An arginine flanked by a tyrosine and a proline marks this site on the target, the protein RnfH. It sits in a long loop between a strand and a helix, and the starting design, a 68-residue helical minibinder, lies against all three.

Target sequence: MSAHLTVQVCYALPGEQTLIQLQLPPGVTLRQAIDASGVLTRHPEIDLTKHKTGVYGKLKPLDAVLADHDRVEIYRPLIVDPKLARQRRVEKSRQEGSVEGRKWLPKDSR

Starting binder: SDEEEFLRALAEVAEEYGEEEAMRIQAYTQSFLISLGLNPEDFSLEAFLRRLEEEDPGAAERFRRFLQ

The two are predicted to dock like this:
Amino acid sequence: MSAHLTVQVCYALPGEQTLIQLQLPPGVTLRQAIDASGVLTRHPEIDLTKHKTGVYGKLKPLDAVLADHDRVEIYRPLIVDPKLARQRRVEKSRQEGSVEGRKWLPKDSR
Amino acid sequence: SDEEEFLRALAEVAEEYGEEEAMRIQAYTQSFLISLGLNPEDFSLEAFLRRLEEEDPGAAERFRRFLQ
Repeated sequence: MSAHLTVQVCYALPGEQTLIQLQLPPGVTLRQAIDASGVLTRHPEIDLTKHKTGVYGKLKPLDAVLADHDRVEIYRPLIVDPKLARQRRVEKSRQEGSVEGRKWLPKDSR
Repeated sequence: SDEEEFLRALAEVAEEYGEEEAMRIQAYTQSFLISLGLNPEDFSLEAFLRRLEEEDPGAAERFRRFLQ
């Protein structure tokens, strides 16, 4: 076993994962491991200004230093629809008004 | 489905606590799926919540508010 760290770089898509294992010197950062893995060439859609990165689900900056056995993870951009959240909240309010299954009414029943 | 319910709750977290907190929870989800090799369509909200509670109880508490 070399004195180098063993680290992994992972990029997951729906139904598919890219996982690359590397041997890198101590002091390596997330960015350096990502670059060395070739994952950015394999997946040119990755944009590190948009895709957050981390280690085992904890977000980390690109200049964070890796530990032995770290798995660097490149996450998909946030998938958030504020209209969907608003619609669900309105539906809960109607249900709490003791009318089960009823669609949201345009007129406030206050 | 579990995935639809998760995405809806995540959107509420983004609205209530900001996109940074929502992204933090989404990252745990993606890391959880990587660790288990799960297809996103086989996602189990219950299993994810157990893991999230172990890793970040505060995030789990905030997210769980929107799952009822």

Every structure and outcome here is computed, and none is measured. Mutations are always in the binder, and each variant is compared with the parent sequence, the best design up to that point.

We begin with Leu7Glu/Tyr28Arg/Gln30Leu. Leu7, in helix 1, grazes target Ile79. In helix 2, Tyr28 lies on target Gly57 and Lys58, while Gln30 rests on target Tyr75 and hydrogen-bonds to the backbone of Arg76. Predicted binding is weaker, so the parent stays. Glu7 gains a salt bridge to target Arg76, but Arg28 hardly makes contact and leucine cannot form Gln30's hydrogen bond, which may outweigh the new charge pair.

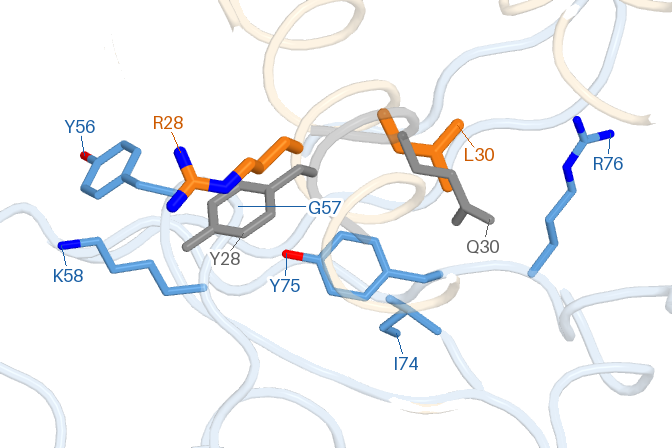
Gln30Leu and Tyr28Arg near target Gly57, Lys58, Tyr75 and Arg76, with old side chains gray, new ones orange and target residues blue. These views use one predicted model apiece and draw its polar contacts as dashes; the description keeps to bonds found in a majority of the models.

In Asn39Leu/Pro40Glu/Leu49Val, Asn39 and Pro40 belong to the loop after helix 2, the first brushing target Gly15 and the second resting on Pro14. Leu49 makes no steady contact. This is a predicted gain and becomes the parent sequence. Leu39 covers target Gly15 and Glu16, while Glu40 adds a salt bridge to Arg76 and a backbone hydrogen bond to Pro14. Unlike proline, glutamate has a backbone NH to donate, so both loop changes plausibly contribute.

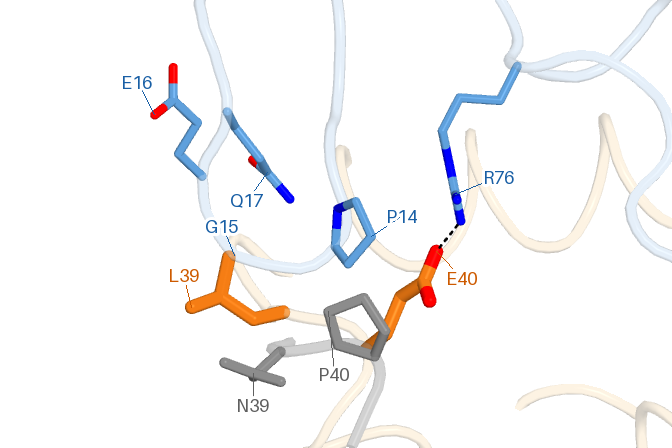
Asn39Leu and Pro40Glu beside target Pro14, Gly15, Glu16 and Arg76.

Tyr28Arg/Gln30Asp/Gly37Gln alters the residues lying against target Gly57, Tyr75 and Arg76, plus a loop glycine that skims target Gln17. It is predicted to be harmful and is dropped. Asp30 trades the backbone hydrogen bond for a salt bridge to target Arg76, and binder Leu38 and Leu39 lose their contacts. Perhaps the loop needs glycine's flexibility.

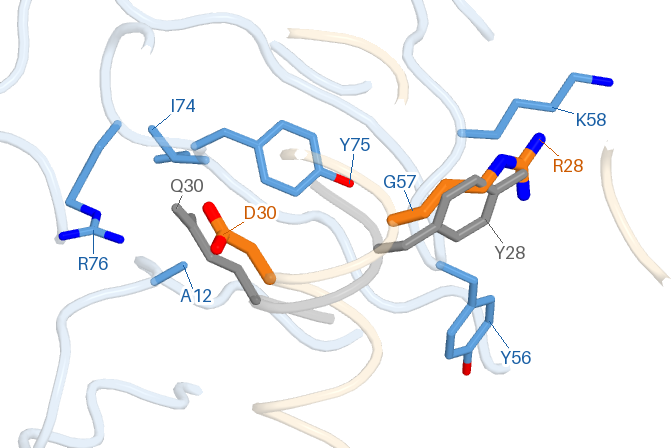
Gln30Asp and Tyr28Arg with target Ala12, Gly57, Tyr75 and Arg76.

Now consider Glu15Gln/Gln26Asn/Ala27Ser. Glu15 pairs with target Arg89, and Ala27 sits against target Leu59 and Tyr75. Gln26 hydrogen-bonds to the target backbone at Arg76, Pro77 and Ile79. Predicted affinity decreases sharply, leaving the parent in place. Ser27 finds a hydrogen bond to target Gly57, but the salt bridge is gone and Asn26 keeps only the bond to Arg76. Being one carbon shorter, it probably cannot span the target loop.

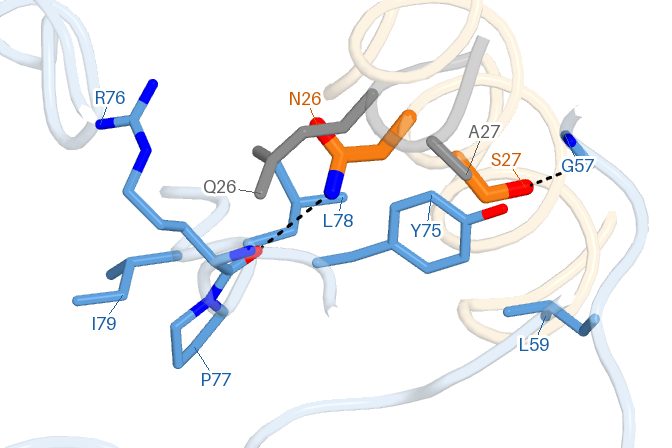
Gln26Asn and Ala27Ser among target Gly57, Leu59 and Tyr75 through Ile79.

Ser31Ile/Glu40His/Glu55Asp replaces a serine hydrogen-bonded to target Gly57, Arg71 and Glu73, the glutamate paired with target Arg76, and a helix 3 residue just reaching target Lys58. The predicted loss is large, and the variant is discarded. No reliable complex emerges, so we can only suspect that isoleucine is too bulky and nonpolar for the serine's niche.

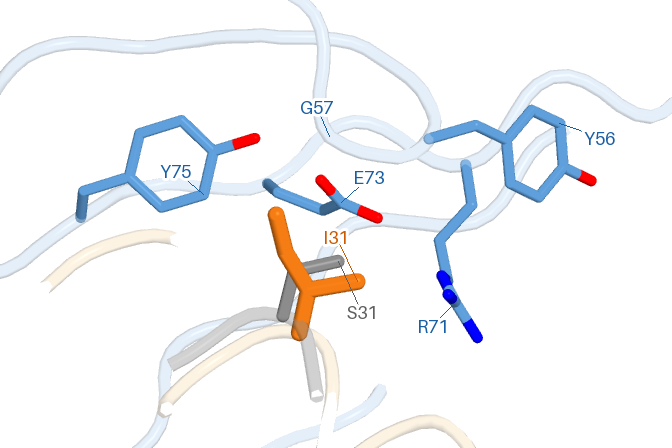
Ser31Ile beside target Tyr56, Gly57, Arg71 and Glu73.

With Met23Ala/Glu55Ile, the methionine being replaced spans target Lys52, Tyr75 and Leu78, whereas Glu55 is peripheral. Predicted binding is much weaker, and the parent stands. Ala23 reaches only target Lys52, and several helix 1 contacts vanish, suggesting that the long side chain helps seat the binder.

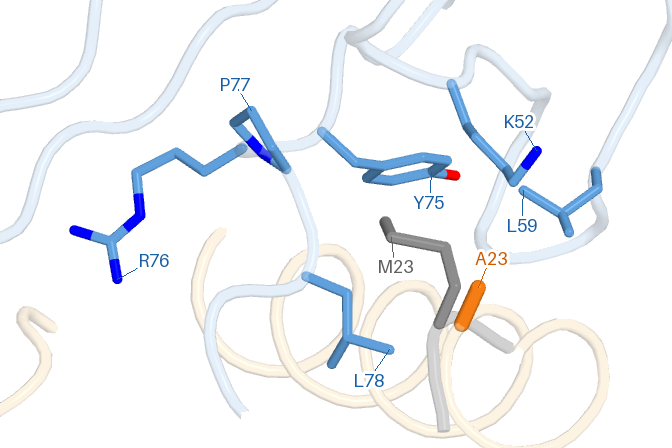
Met23Ala facing target Lys52, Tyr75 and Leu78.

Ala22Ile/Ala27Val/Gln30Ser enlarges two alanines, one against target Leu78 and one against Leu59 and Tyr75, and shortens the glutamine bonded to target Arg76. The outcome is a heavy predicted loss, so nothing is kept. No trustworthy binding arrangement is found, although crowding by the branched side chains is a reasonable guess.

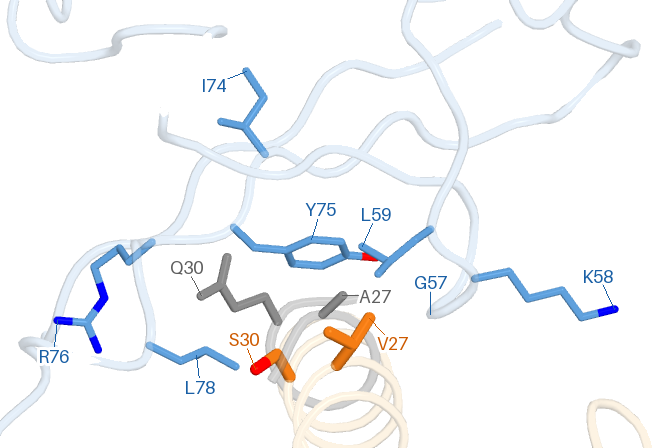
Ala27Val and Gln30Ser near target Leu59, Tyr75 and Arg76.

Next comes Ala14His/Glu15Leu/Glu61Ala. Ala14 grazes target Val80, Glu15 has its salt bridge to target Arg89, and Glu61 makes no steady contact. Predicted affinity increases, and this variant takes over as parent. His14 meets target Leu78 and Pro82, and Leu15 nestles among Pro82, Ala85, Arg86 and Arg89. Arginine has a hydrocarbon stem as well as a charge, so broader packing may compensate for the lost salt bridge.

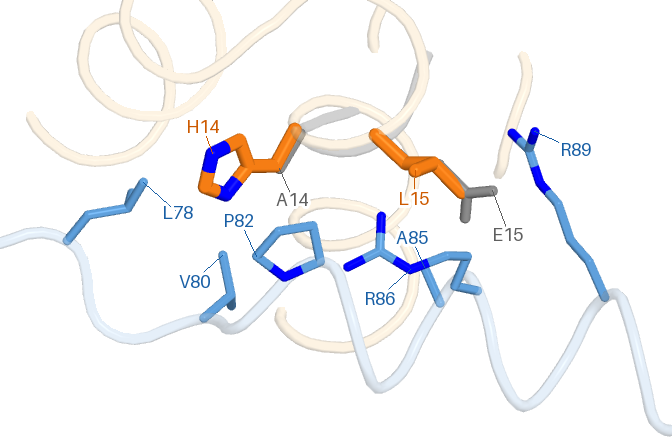
Glu15Leu and Ala14His against target Leu78, Pro82, Ala85, Arg86 and Arg89.

Gln30Asp/Ser31Ala/Gly37Gln changes the glutamine at target Arg76, the serine bonded to target Gly57, Arg71 and Glu73, and the glycine near target Gln17. It is predicted to be very harmful and is set aside. Asp30 makes both a hydrogen bond and a salt bridge to target Arg76, but Ala31 retains only a backbone bond to Arg71, and the binder loop again loses contacts. The missing hydroxyl is a likely contributor.

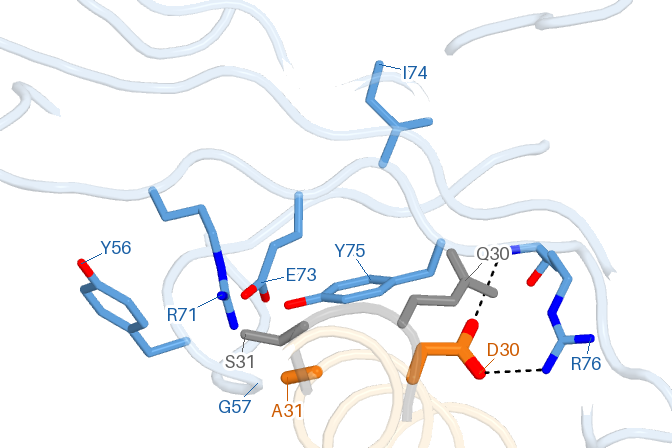
Ser31Ala and Gln30Asp with target Gly57, Arg71, Glu73 and Arg76.

In Thr29Met/Gln30Glu, Thr29 has no steady partner, and Gln30 still lies on target Tyr75, bonded to the Arg76 backbone. Predicted binding is stronger, making this the new parent. Glu30 preserves both contacts and adds a salt bridge to target Arg76, while Met29 only brushes the target. Adding charge at unchanged length probably helps, though the two mutations are not tested separately.

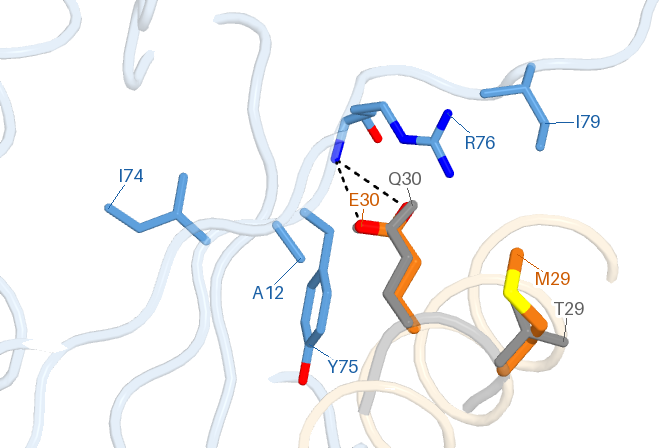
Gln30Glu and Thr29Met near target Tyr75, Arg76 and Ile79.

Leu15Glu/Tyr28Arg/Leu38Val involves the leucine on the target helix, the tyrosine on target Gly57 and Lys58, and a loop residue whose backbone bonds to target Gln17. The set is predicted to be harmless, with no real gain, so the parent is retained. Glu15 forms salt bridges to target Arg86 and Arg89, Arg28 still meets Gly57, and Val38 keeps the backbone bond. Charge pairing can apparently substitute for packing at position 15.

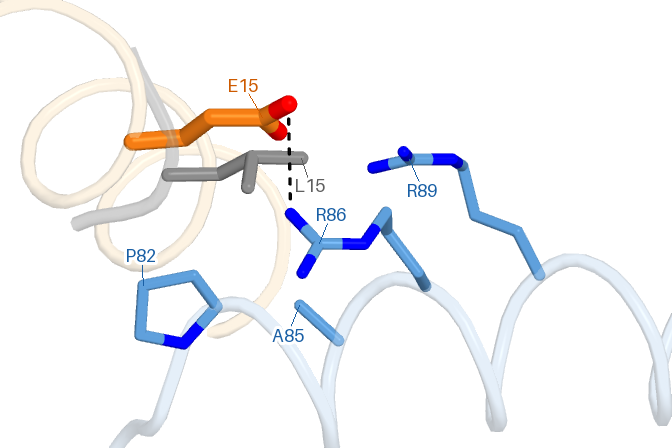
Leu15Glu opposite target Pro82, Ala85, Arg86 and Arg89.

Take Glu16Val/Ala22Val/Phe66Tyr. Binder Glu16 and Phe66 scarcely reach target Arg89, and Ala22 sits on target Leu78. Predicted affinity falls steeply, and the parent remains. Val22 still touches target Leu78, but binder Leu7 and Ala11 lose target Val80. Extra bulk at position 22 may displace helix 1.

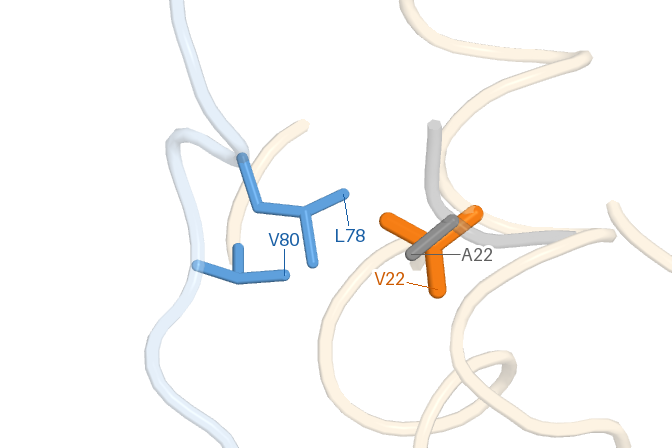
Ala22Val beside target Leu78 and Val80.

Arg24Ile/Gln26Asp/Ala27Tyr replaces an arginine skimming target Gly57 and Leu59, the glutamine bonded to the target loop, and the alanine against target Leu59 and Tyr75. A large predicted loss rules it out. The binder shifts, Tyr27 extends to target Lys52, and Asp26 makes none of the three hydrogen bonds. Aspartate cannot donate to backbone carbonyls, and the tyrosine may need more room than is available.

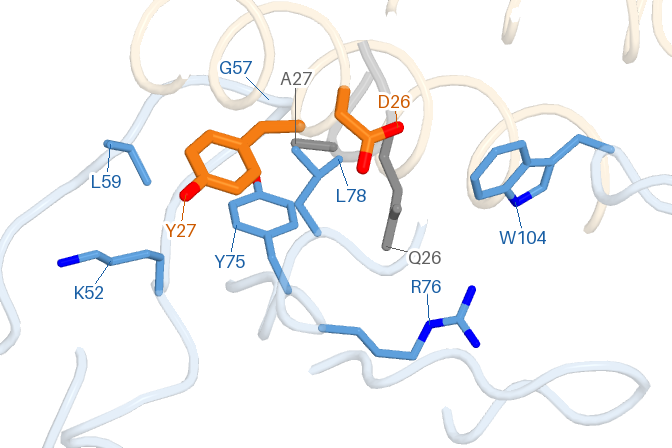
Gln26Asp and Ala27Tyr among target Lys52, Leu59, Tyr75, Arg76 and Leu78.

In Leu10Ile/Met29Leu/Glu55Thr, Leu10 rests on target Val80, while Met29 and Glu55 make only glancing contacts. The combination is predicted to be strongly harmful and goes no further. Ile10 keeps target Val80 and Leu29 reaches target Trp104, but binder Ala11 loses Val80 and two backbone bonds to target Gln17 disappear. The local contacts do not explain so large an effect.

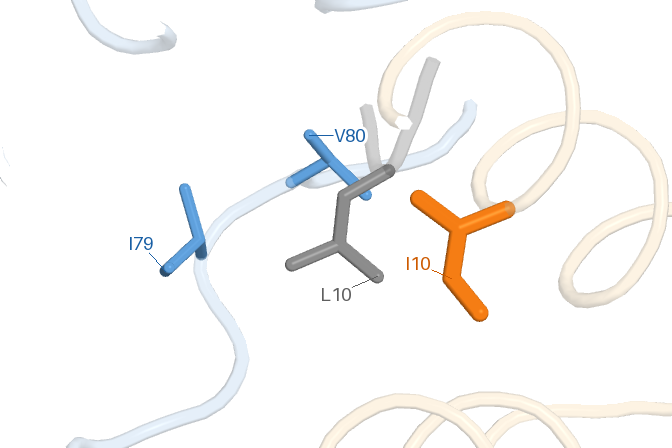
Leu10Ile next to target Ile79 and Val80.

Leu15Tyr/Glu30Phe puts rings in place of the leucine on the target helix and the glutamate at target Tyr75 and Arg76. Predicted binding is far weaker, so the parent is unchanged. Tyr15 misses target Pro82 and Ala85, and Phe30 touches Tyr75 and Arg76 without either polar bond. Aromatic bulk seems a poor replacement for those interactions.

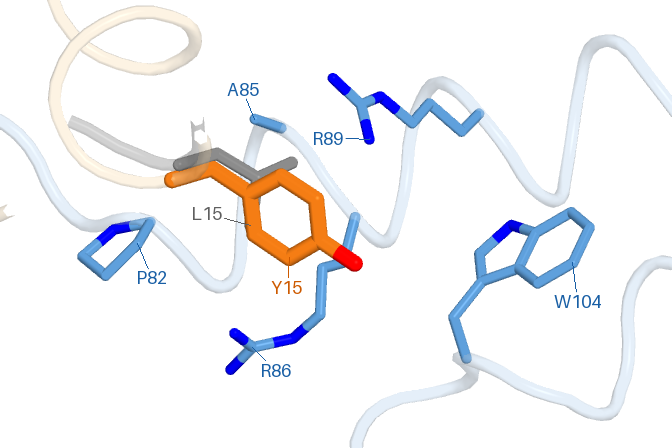
Leu15Tyr with target Pro82, Ala85, Arg86 and Arg89.

For Leu7Trp/Leu15Val/Gln26Lys, recall that Leu7 covers target Ile79 and Val80, Leu15 the target helix, and Gln26 three backbone sites. Predicted affinity decreases greatly, and the variant is rejected. Trp7 only grazes target Trp104, Val15 has no steady contact, and Lys26 keeps one hydrogen bond. Helix 1 appears to lose much of its hold.

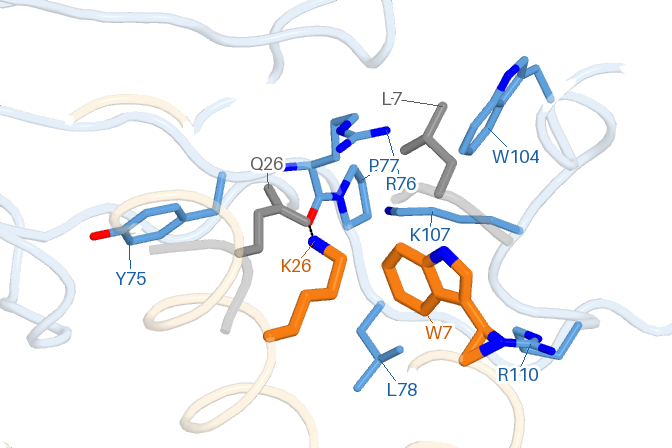
Gln26Lys and Leu7Trp with target Arg76, Pro77, Leu78 and Trp104.

Leu15Asp/Ile34Phe/Leu39Tyr changes the leucine on the target helix, an isoleucine lodged among target Cys10, Ala12, Arg71 and Glu73, and the leucine on target Gly15 and Glu16. The result is a predicted loss, and the parent is kept. Asp15 makes no steady contact, presumably lacking glutamate's reach. Both rings meet target Gln17, but Phe34 gives up Ala12 and Glu73.

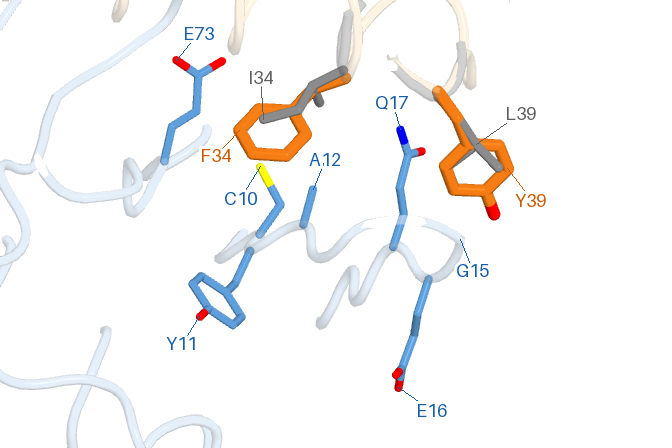
Ile34Phe and Leu39Tyr near target Cys10, Ala12, Gly15, Glu16 and Gln17.

The best design is therefore the parent carrying Ala14His/Glu15Leu/Thr29Met/Gln30Glu/Asn39Leu/Pro40Glu/Leu49Val/Glu61Ala. Its modelled interface is confident, and its predicted binding is much stronger than that of the starting design.

Final binder: SDEEEFLRALAEVHLEYGEEEAMRIQAYMESFLISLGLLEEDFSLEAFVRRLEEEDPGAAARFRRFLQ

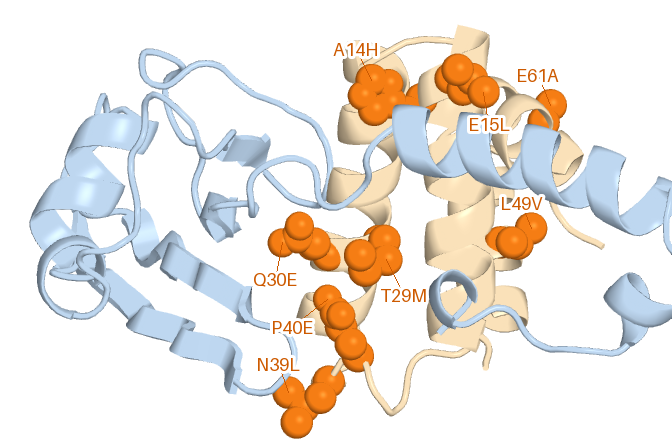
The final complex, with the target pale blue, the binder pale orange and side chains that differ from the start as orange spheres.

What does RnfH want from a binder? Since mutations come in groups, the lessons for single positions are inferences. The predictions favor a helix 2 with glutamine at 26 for the target's loop backbone, serine at 31 for target Gly57, Arg71 and Glu73, and glutamates at 30 and in the following loop at 40 for target Arg76. Around this polar core they favor nonpolar packing from Met23, Ile34 and Leu39, with small alanines at 22 and 27.

On helix 1, the predictions favor leucines at 7 and 10 against target Val80, histidine at 14 against target Leu78 and Pro82, and leucine or glutamate at 15 against the target helix. They argue against shortening residues 15, 23 or 26, enlarging 22, 27 or 31, making 30 nonpolar, and replacing Gly37 with glutamine.